# Antibody Fv variants against 6-carboxy-5,6,7,8-tetrahydropterin synthase

The target is 6-carboxy-5,6,7,8-tetrahydropterin synthase, whose residues are written without a prefix: MRARIIKDFRFEAAQTLPNLPGDHKCTKMHGHSFKVEIAVEGEVNPQIGWVYDHAEISRAMKPIMDRLDHSYLNEIEGLENPTIEYMAAWLWKKLAPQLPGLCEIVIHETPNARCVFRGEL

Starting Fv, numbered sequentially along its heavy (H:) and light (L:) chains: VH: EVQLVQSGAEVKKPGSSVKVSCKASGGTFRLYGYSWVRQAPGQGLEWMGAIRPIFRTINYAQKFQGRVTITADESTSTAYMELSSLRSEDTAVYYCARADFLSHYFAYWGQGTLVTVSS VL: NFMLTQPHSVSESPGKTVTISCTRSSGSIRRRYVQWYQQRPGSAPTTVIYEDNQRPSGVPDRFSGSIDSSSNSASLTISGLKTEDEADYYCQSYDVRGKVSVFGGGTKLTVL

The predicted pose of the binder on its target:
């Protein structure tokens, strides 16, 4: 039996998107309420009954969320151009060594816009 | 496998220029930053500058500003460093080093290119 | 706009533990990642620690990295010291605002 489990995380942060045309509004500092979904998949352990311990996903994410929340993303190493696509790749790089079965990261910058990343560069 | 292969050793006269190449294999060239780091005999590592093709940015250490030019050719997967107005103190091994576009640690290094500046 | 200061040399006997320090002159070291590189004579540097405490694949777990906020320093610790560990070691950090990488002066490790 295989399943995919997903945990949500939220943070608020400011950003500048420096590589857009100079008259684009996102070249000035602005903020978002971000939602991040971390998906882990694999075989359900028949004795325990789960794919992976949800608490281990939260433990891996805690130091990352602490660094992102209430920050200016552009000052974080690797997020100097913090599009949700590059944020997803950045998160993948930090989580993949810790989370066996990591299969998908989704980042929402607004309720209507999201990036789905599956570790493919 | 990831490789950074640099051009061969050079002997130069003071006042001239040198251009060192760094051909990258493994991965998509534009997804990496290419730094140039030199090491004079018996001395430590000194960062000179970097190019990050995906962001179209080039940054130089203040010490080399005005003398160093770093470029890249995506079609040949090759980064270049040119140092002008050479002096004897520019005698060093010149390394290229690669980091992915989301980090600033150098996961891969070229073999080094000895540049000797002698009168 | 900062410097990374390392001791010029350290020595220790095989089997023992050595620690190499890297002190940041300004700004908090905890806000920026520190890398460590090993360079054997005649060879290019190789990464032994990245992002404070991460080991690349193939680096033995007797190599570890740590950060001390109170002394504003990073440390590379090598336990179970082997003669093959004799090399120069460099710390490195990135200046996000200045957009430059900074190396420490290097430490020669001698295994006696």
């Amino acid at each position: 039996m295989r399943a995919r489990i997903i945990k949500d995380f939220r943070f608020e942060a400011a950003q500048t998107l420096p590589n857009l045309p100079g008259d684009h509004k996102c070249t000035k500092m602005h903020g978002h309420s971000f939602k991040v979904e971390i998906a882990v998949e694999g075989e359900v352990n028949p004795q325990i009954g789960w794919v992976y311990d949800h608490a281990e996903i939260s433990r891996a994410m805690k130091p990352i969320m602490d660094r992102l929340d209430h920050s200016y993303l552009n000052e974080i190493e690797g997020l100097e151009n913090p599009t949700i696509e590059y944020m997803a790749a950045w998160l993948w790089k930090k989580l993949a060594p810790q989370l066996p079965g990591l299969c998908e990261i989704v980042i929402h910058e607004t309720p209507n816009a999201r990036c789905v990343f599956r570790g493919e560069l | 496998e990831v490789q950074l292969v640099q051009s061969g050793a050079e002997v130069k006269k003071p006042g001239s220029s040198v251009k060192v190449s760094c051909k990258a294999s493994g991965g998509t060239f534009r997804l990496y930053g290419y730094s140039w780091v030199r090491q004079a005999p018996g001395q430590g590592l000194e960062w000179m500058g970097a190019i990050r093709p995906i962001f179209r940015t080039i940054n130089y250490a203040q010490k080399f500003q005005g003398r160093v030019t770093i470029t890249a050719d995506e079609s040949t997967s090759t980064a270049y460093m040119e140092l002008s107005s050479l002096r004897s103190e520019d005698t060093a091994v010149y390394y290229c080093a690669r980091a992915d576009f989301l980090s600033h640690y150098f996961a891969y290094w070229g073999q080094g290119t000895l540049v000797t500046v002698s009168s | 706009n900062f410097m990374l200061t390392q001791p010029h040399s350290v020595s220790e006997s095989p089997g023992k533990t050595v620690t190499i320090s890297c002190t940041r002159s300004s700004g908090s070291i905890r806000r920026r990642y520190v890398q460590w590189y090993q360079q054997r004579p005649g060879s290019a540097p190789t990464t032994v620690i990245y992002e404070d405490n991460q080991r690349p694949s193939g680096v033995p777990d007797r190599f570890s990295g740590s950060i001390d906020s109170s002394s504003n320093s990073a440390s590379l610790t090598i336990s179970g010291l082997k003669t093959e560990d004799e090399a120069d070691y460099y710390c490195q950090s990135y200046d996000v605002r200045g957009k430059v990488s900074v190396f420490g002066g290097g430490t020669k490790l001698t295994v006696l």

All structures here are computer-generated, and the effects on binding are predicted from them rather than measured.

## Design 1: H:H104Y

H:H104, in CDR-H3, rests against E77 and hydrogen-bonds to E80, both in a target loop. As I read the prediction, H:H104Y is a large loss for binding relative to the starting design.

The variant cannot be placed reliably on the target, so its contacts are unknown. Tyrosine is longer than histidine and lacks the ring nitrogens, so it probably cannot reproduce the bond to E80 in the same space.

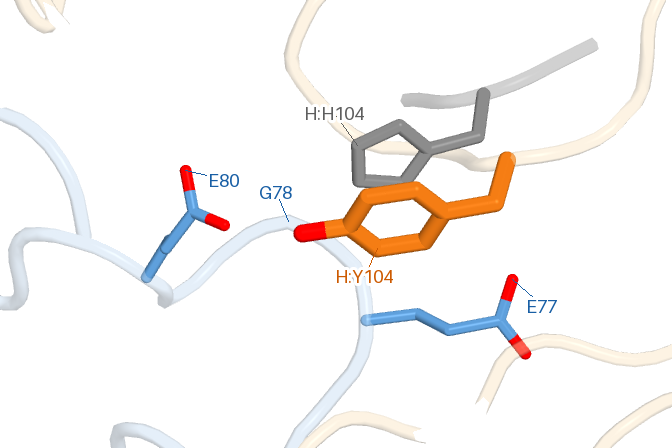
H:H104Y beside E77, G78 and E80, with the old side chain gray, the new one orange and target residues blue. Here and below, any dashes link polar atoms that lie close in one sampled model; the text counts only contacts that most of the models share.

## Design 2: L:Y94D

L:Y94, in CDR-L3, only grazes E77 and E80. After L:Y94D, the binder is predicted to hold the target far more loosely than the starting design does.

No dependable binding mode emerges. Since the tyrosine makes so little contact, the likelier problem is a new negative charge next to the target's glutamates, although the ring may also support the binder's own loops.

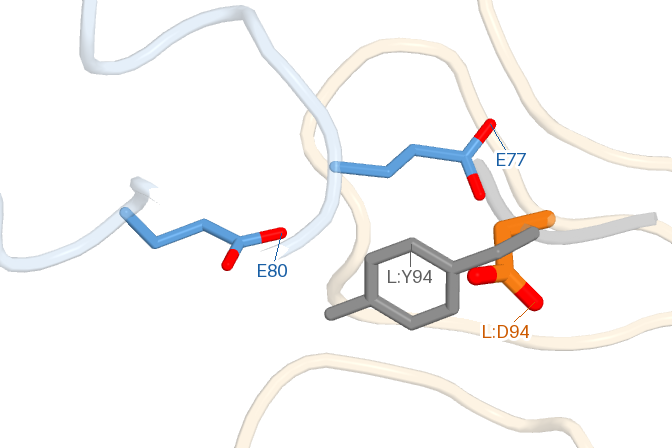
L:Y94D near E77 and E80, overlaid on the earlier design's pose.

## Design 3: L:Y33D

L:Y33, in CDR-L1, hydrogen-bonds to R67 and K94, lies against R67 and E77, and makes a backbone hydrogen bond with E77. Comparing L:Y33D with the starting design on predicted binding, the advantage goes to the starting design by a wide margin.

The variant's position on the target is uncertain. Aspartate might seem a good partner for R67 and K94, but it is probably too short to replace the ring, and it brings a like charge toward E77.

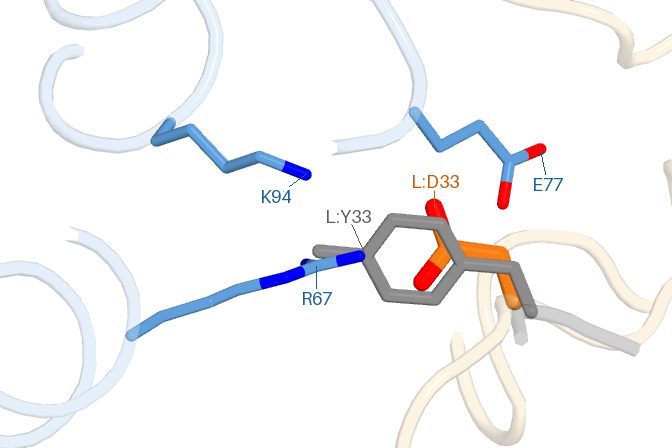
L:Y33D with target residues R67, E77 and K94.

## Design 4: H:S103R

H:S103, in CDR-H3, hydrogen-bonds to K93 on a target helix. With H:S103R, the Fv is expected to bind much more weakly than the starting design, which remains the best design so far.

The modelled complex is too uncertain to read contacts from. A plausible cause is that a long, positive side chain now crowds a small site near the positive K93 and K94.

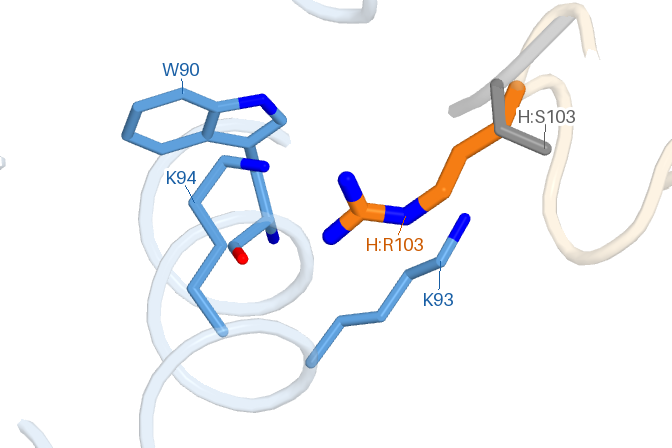
H:S103R superimposed on the earlier design's pose, with W90, K93 and K94.

## Design 5: H:D100E

H:D100, in CDR-H3, sits against K93 and forms a salt bridge with it. The way I see it, H:D100E is a predicted gain for binding, and it is carried forward.

The glutamate has no stable contact with the target, while nearby H:L102 gains packing against G78. The extra methylene may let the loop settle differently, but the contacts do not clearly explain the gain.

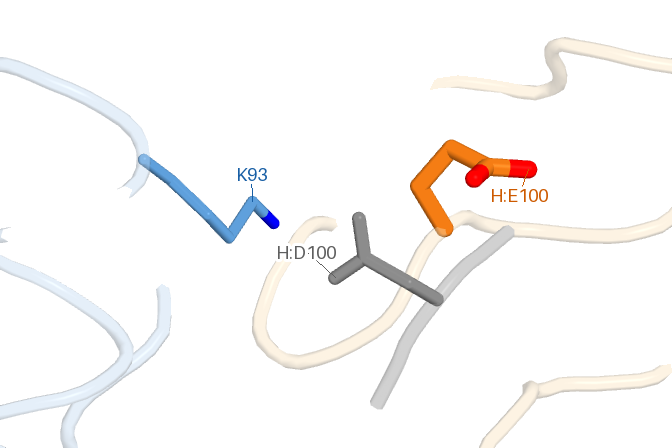
H:D100E next to target residue K93.

## Design 6: H:L102V

In the best design so far, H:L102 of CDR-H3 nestles against G78 and the helix residues Y86, A89 and W90. After H:L102V, the modelled grip on the target is far looser.

There is no trustworthy placement for this variant. Valine is still hydrophobic, but it is shorter and branches next to the backbone, so it likely fails to reach into this largely nonpolar patch.

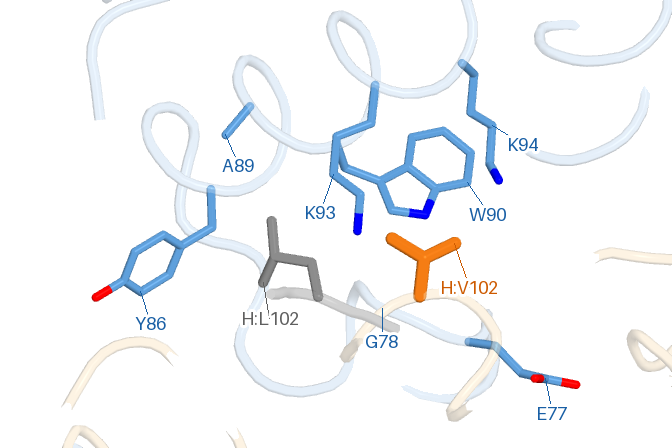
H:L102V laid onto the earlier design's pose, among target residues including G78, Y86, A89 and W90.

## Design 7: H:L102T

H:L102T puts threonine in place of the same leucine, which touches G78, Y86, A89 and W90. Set against the best design so far, the variant is at a large disadvantage in predicted binding.

Its contacts cannot be assigned with confidence. Threonine shares valine's shape and adds a hydroxyl. Since both fare badly, the patch appears to need leucine's reach and shape as well as a nonpolar surface.

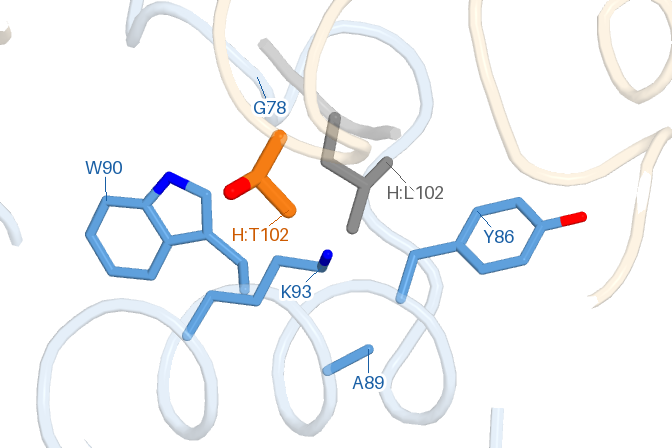
H:L102T with G78, Y86, A89, W90 and K93 of the target.

## Design 8: L:R32G

L:R32, in CDR-L1, hydrogen-bonds to the backbone of E75. With L:R32G, the Fv is computed to bind about as strongly as the best design so far, and the edit is not kept.

The glycine only brushes E77. Elsewhere, L:V96 gains packing against E77, and H:S103 loses its hydrogen bond to K93. These changes may offset one another, or the arginine's bond may simply contribute little.

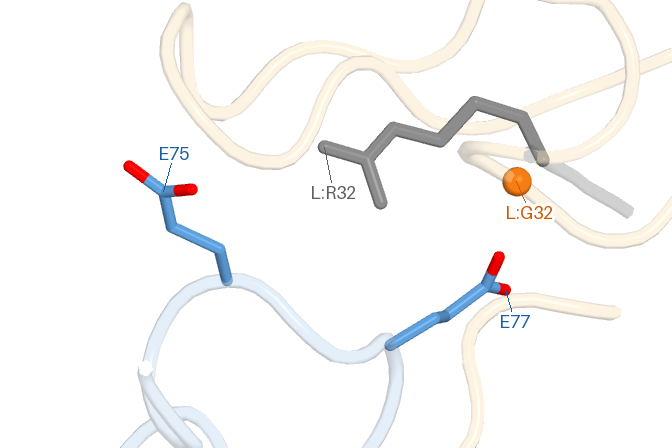
L:R32G beside target residues E75 and E77.

## Design 9: L:Y33R

In the best design so far, L:Y33 hydrogen-bonds to R67 and K94 and meets E77 through packing and a backbone hydrogen bond. I take L:Y33R to be a large loss for predicted binding.

The model gives no reliable arrangement of the complex. Arginine could in principle pair with E77, but it gives up the aromatic ring and is probably repelled by R67 and K94.

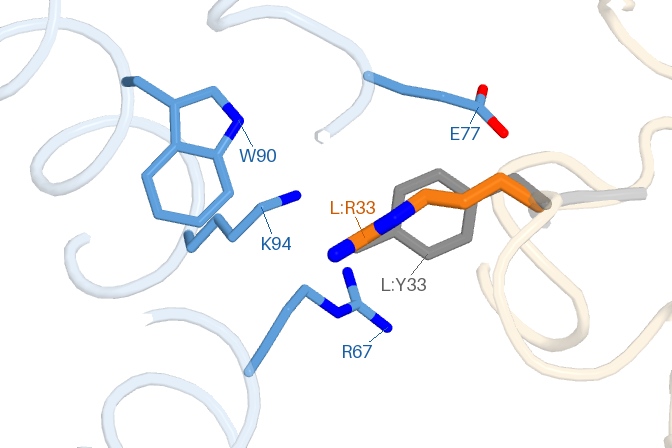
L:Y33R overlaid on the earlier design's pose, with R67, E77, W90 and K94.

## Design 10: L:Y33Q

L:Y33Q places a neutral amide where the tyrosine contacts R67, E77 and K94. After this edit, the binder is expected to hold on much less tightly than the best design so far.

Where the variant sits is unclear. Glutamine can form hydrogen bonds and carries no charge, so repulsion alone cannot account for the results at this position. The missing ring is the likelier common cause.

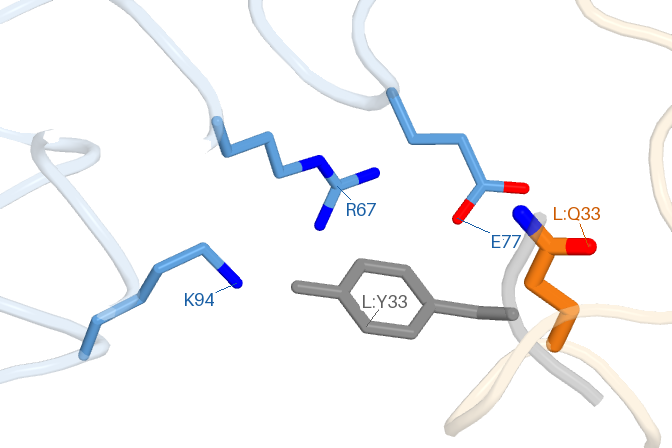
L:Y33Q among target residues R67, E77 and K94.

## Design 11: L:Y33K

L:Y33K swaps the tyrosine that meets R67, E77 and K94 for a flexible, positive side chain. In predicted binding, this variant versus the best design so far goes heavily to the latter.

Again the complex is poorly defined. With acidic, neutral and basic replacements all far behind, the site seems to depend on a rigid ring that lies against E77 while positioning a hydroxyl.

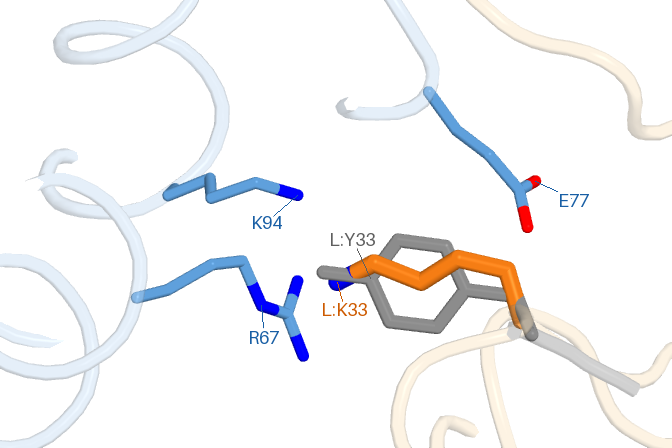
L:Y33K superimposed on the earlier design's pose, near R67, E77 and K94.

## Design 12: H:Y32D

H:Y32, in CDR-H1, makes no consistent contact with the target. With H:Y32D, the Fv is predicted to bind more strongly than the best design so far, and the edit is carried forward alongside H:D100E.

The aspartate makes no lasting contact either, but H:E100 now forms a salt bridge with K93, while H:S103 loses its hydrogen bond to that lysine. The effect looks indirect, perhaps through a shift in CDR-H3. It also suggests that the penalty for H:S103R owes more to arginine's bulk or charge than to the lost bond.

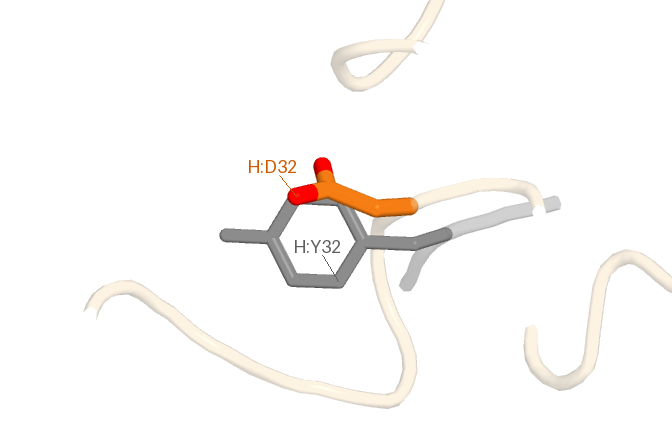
H:Y32D, with no target residue close enough to be drawn.

## Design 13: L:R32N

L:R32N replaces the CDR-L1 arginine that hydrogen-bonds to the E75 backbone. To my eye, the prediction is a loss for binding against the best design so far, so the arginine stays.

The asparagine only skims E77. Glycine also gives up the bond to E75, with no evident cost in an earlier background, so the contacts do not explain the difference. Asparagine may fit this loop less comfortably.

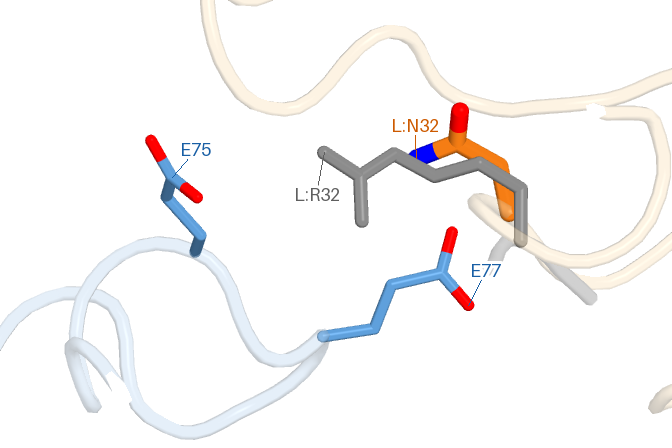
L:R32N near target residues E75 and E77.

## Design 14: L:R30Y

L:R30, in CDR-L1, has no persistent contact with the target. After L:R30Y, the binder is predicted to hold the target more tightly than the best design so far does, and the edit is kept.

The tyrosine has no regular target partner either, but its neighbor L:R31 gains packing against R67. Removing a positive charge from this arginine-rich loop may ease its approach to R67, or the ring may adjust the loop's shape.

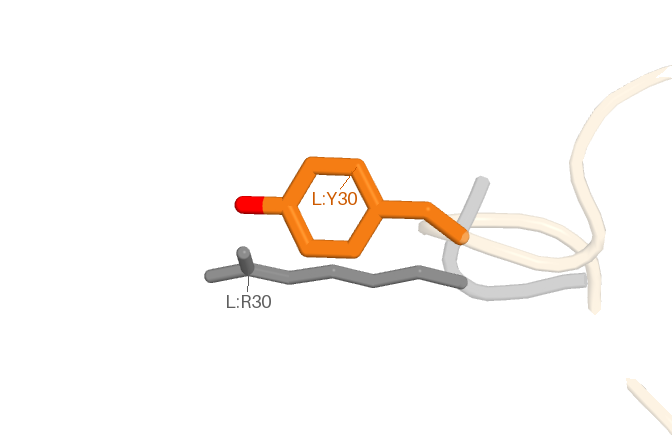
L:R30Y, with no target residue near enough to show.

## The best design overall

The best design combines H:Y32D/H:D100E/L:R30Y: VH: EVQLVQSGAEVKKPGSSVKVSCKASGGTFRLDGYSWVRQAPGQGLEWMGAIRPIFRTINYAQKFQGRVTITADESTSTAYMELSSLRSEDTAVYYCARAEFLSHYFAYWGQGTLVTVSS VL: NFMLTQPHSVSESPGKTVTISCTRSSGSIYRRYVQWYQQRPGSAPTTVIYEDNQRPSGVPDRFSGSIDSSSNSASLTISGLKTEDEADYYCQSYDVRGKVSVFGGGTKLTVL

Its predicted binding is far better than the starting design's, and its interface is modelled with moderate confidence.

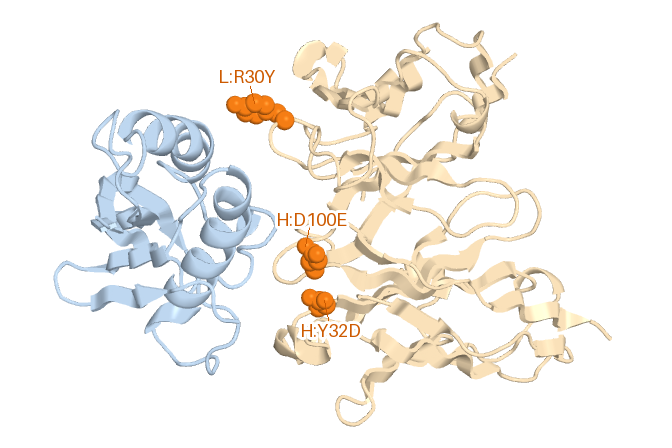
The whole final complex, with the target pale blue, the binder pale orange and side chains that differ from the start as orange spheres.

## What this target wants from a binder

The predictions favor leucine at H:102 to fill the patch around G78, A89 and W90, histidine at H:104 against E77 and E80, and tyrosine at L:33 between E77 and K94. They also favor keeping a small serine at H:103 and tyrosine at L:94, despite their limited contacts.

Around this core, the final model pairs H:E100 with K93, L:E51 with K94 and L:R97 with E75, while H:F55 and H:F101 lie against Y86. Of these positions only H:100 is varied, and glutamate is preferred there over aspartate. Positions without direct contacts matter too: aspartate at H:32 and tyrosine at L:30 each improve predicted binding, apparently through other binder residues.

The predictions argue against short, beta-branched residues at H:102, tyrosine at H:104, nonaromatic polar residues at L:33 and asparagine at L:32. They also disfavor an acid at L:94, near E77 and E80, and a bulky positive side chain at H:103, near K93 and K94.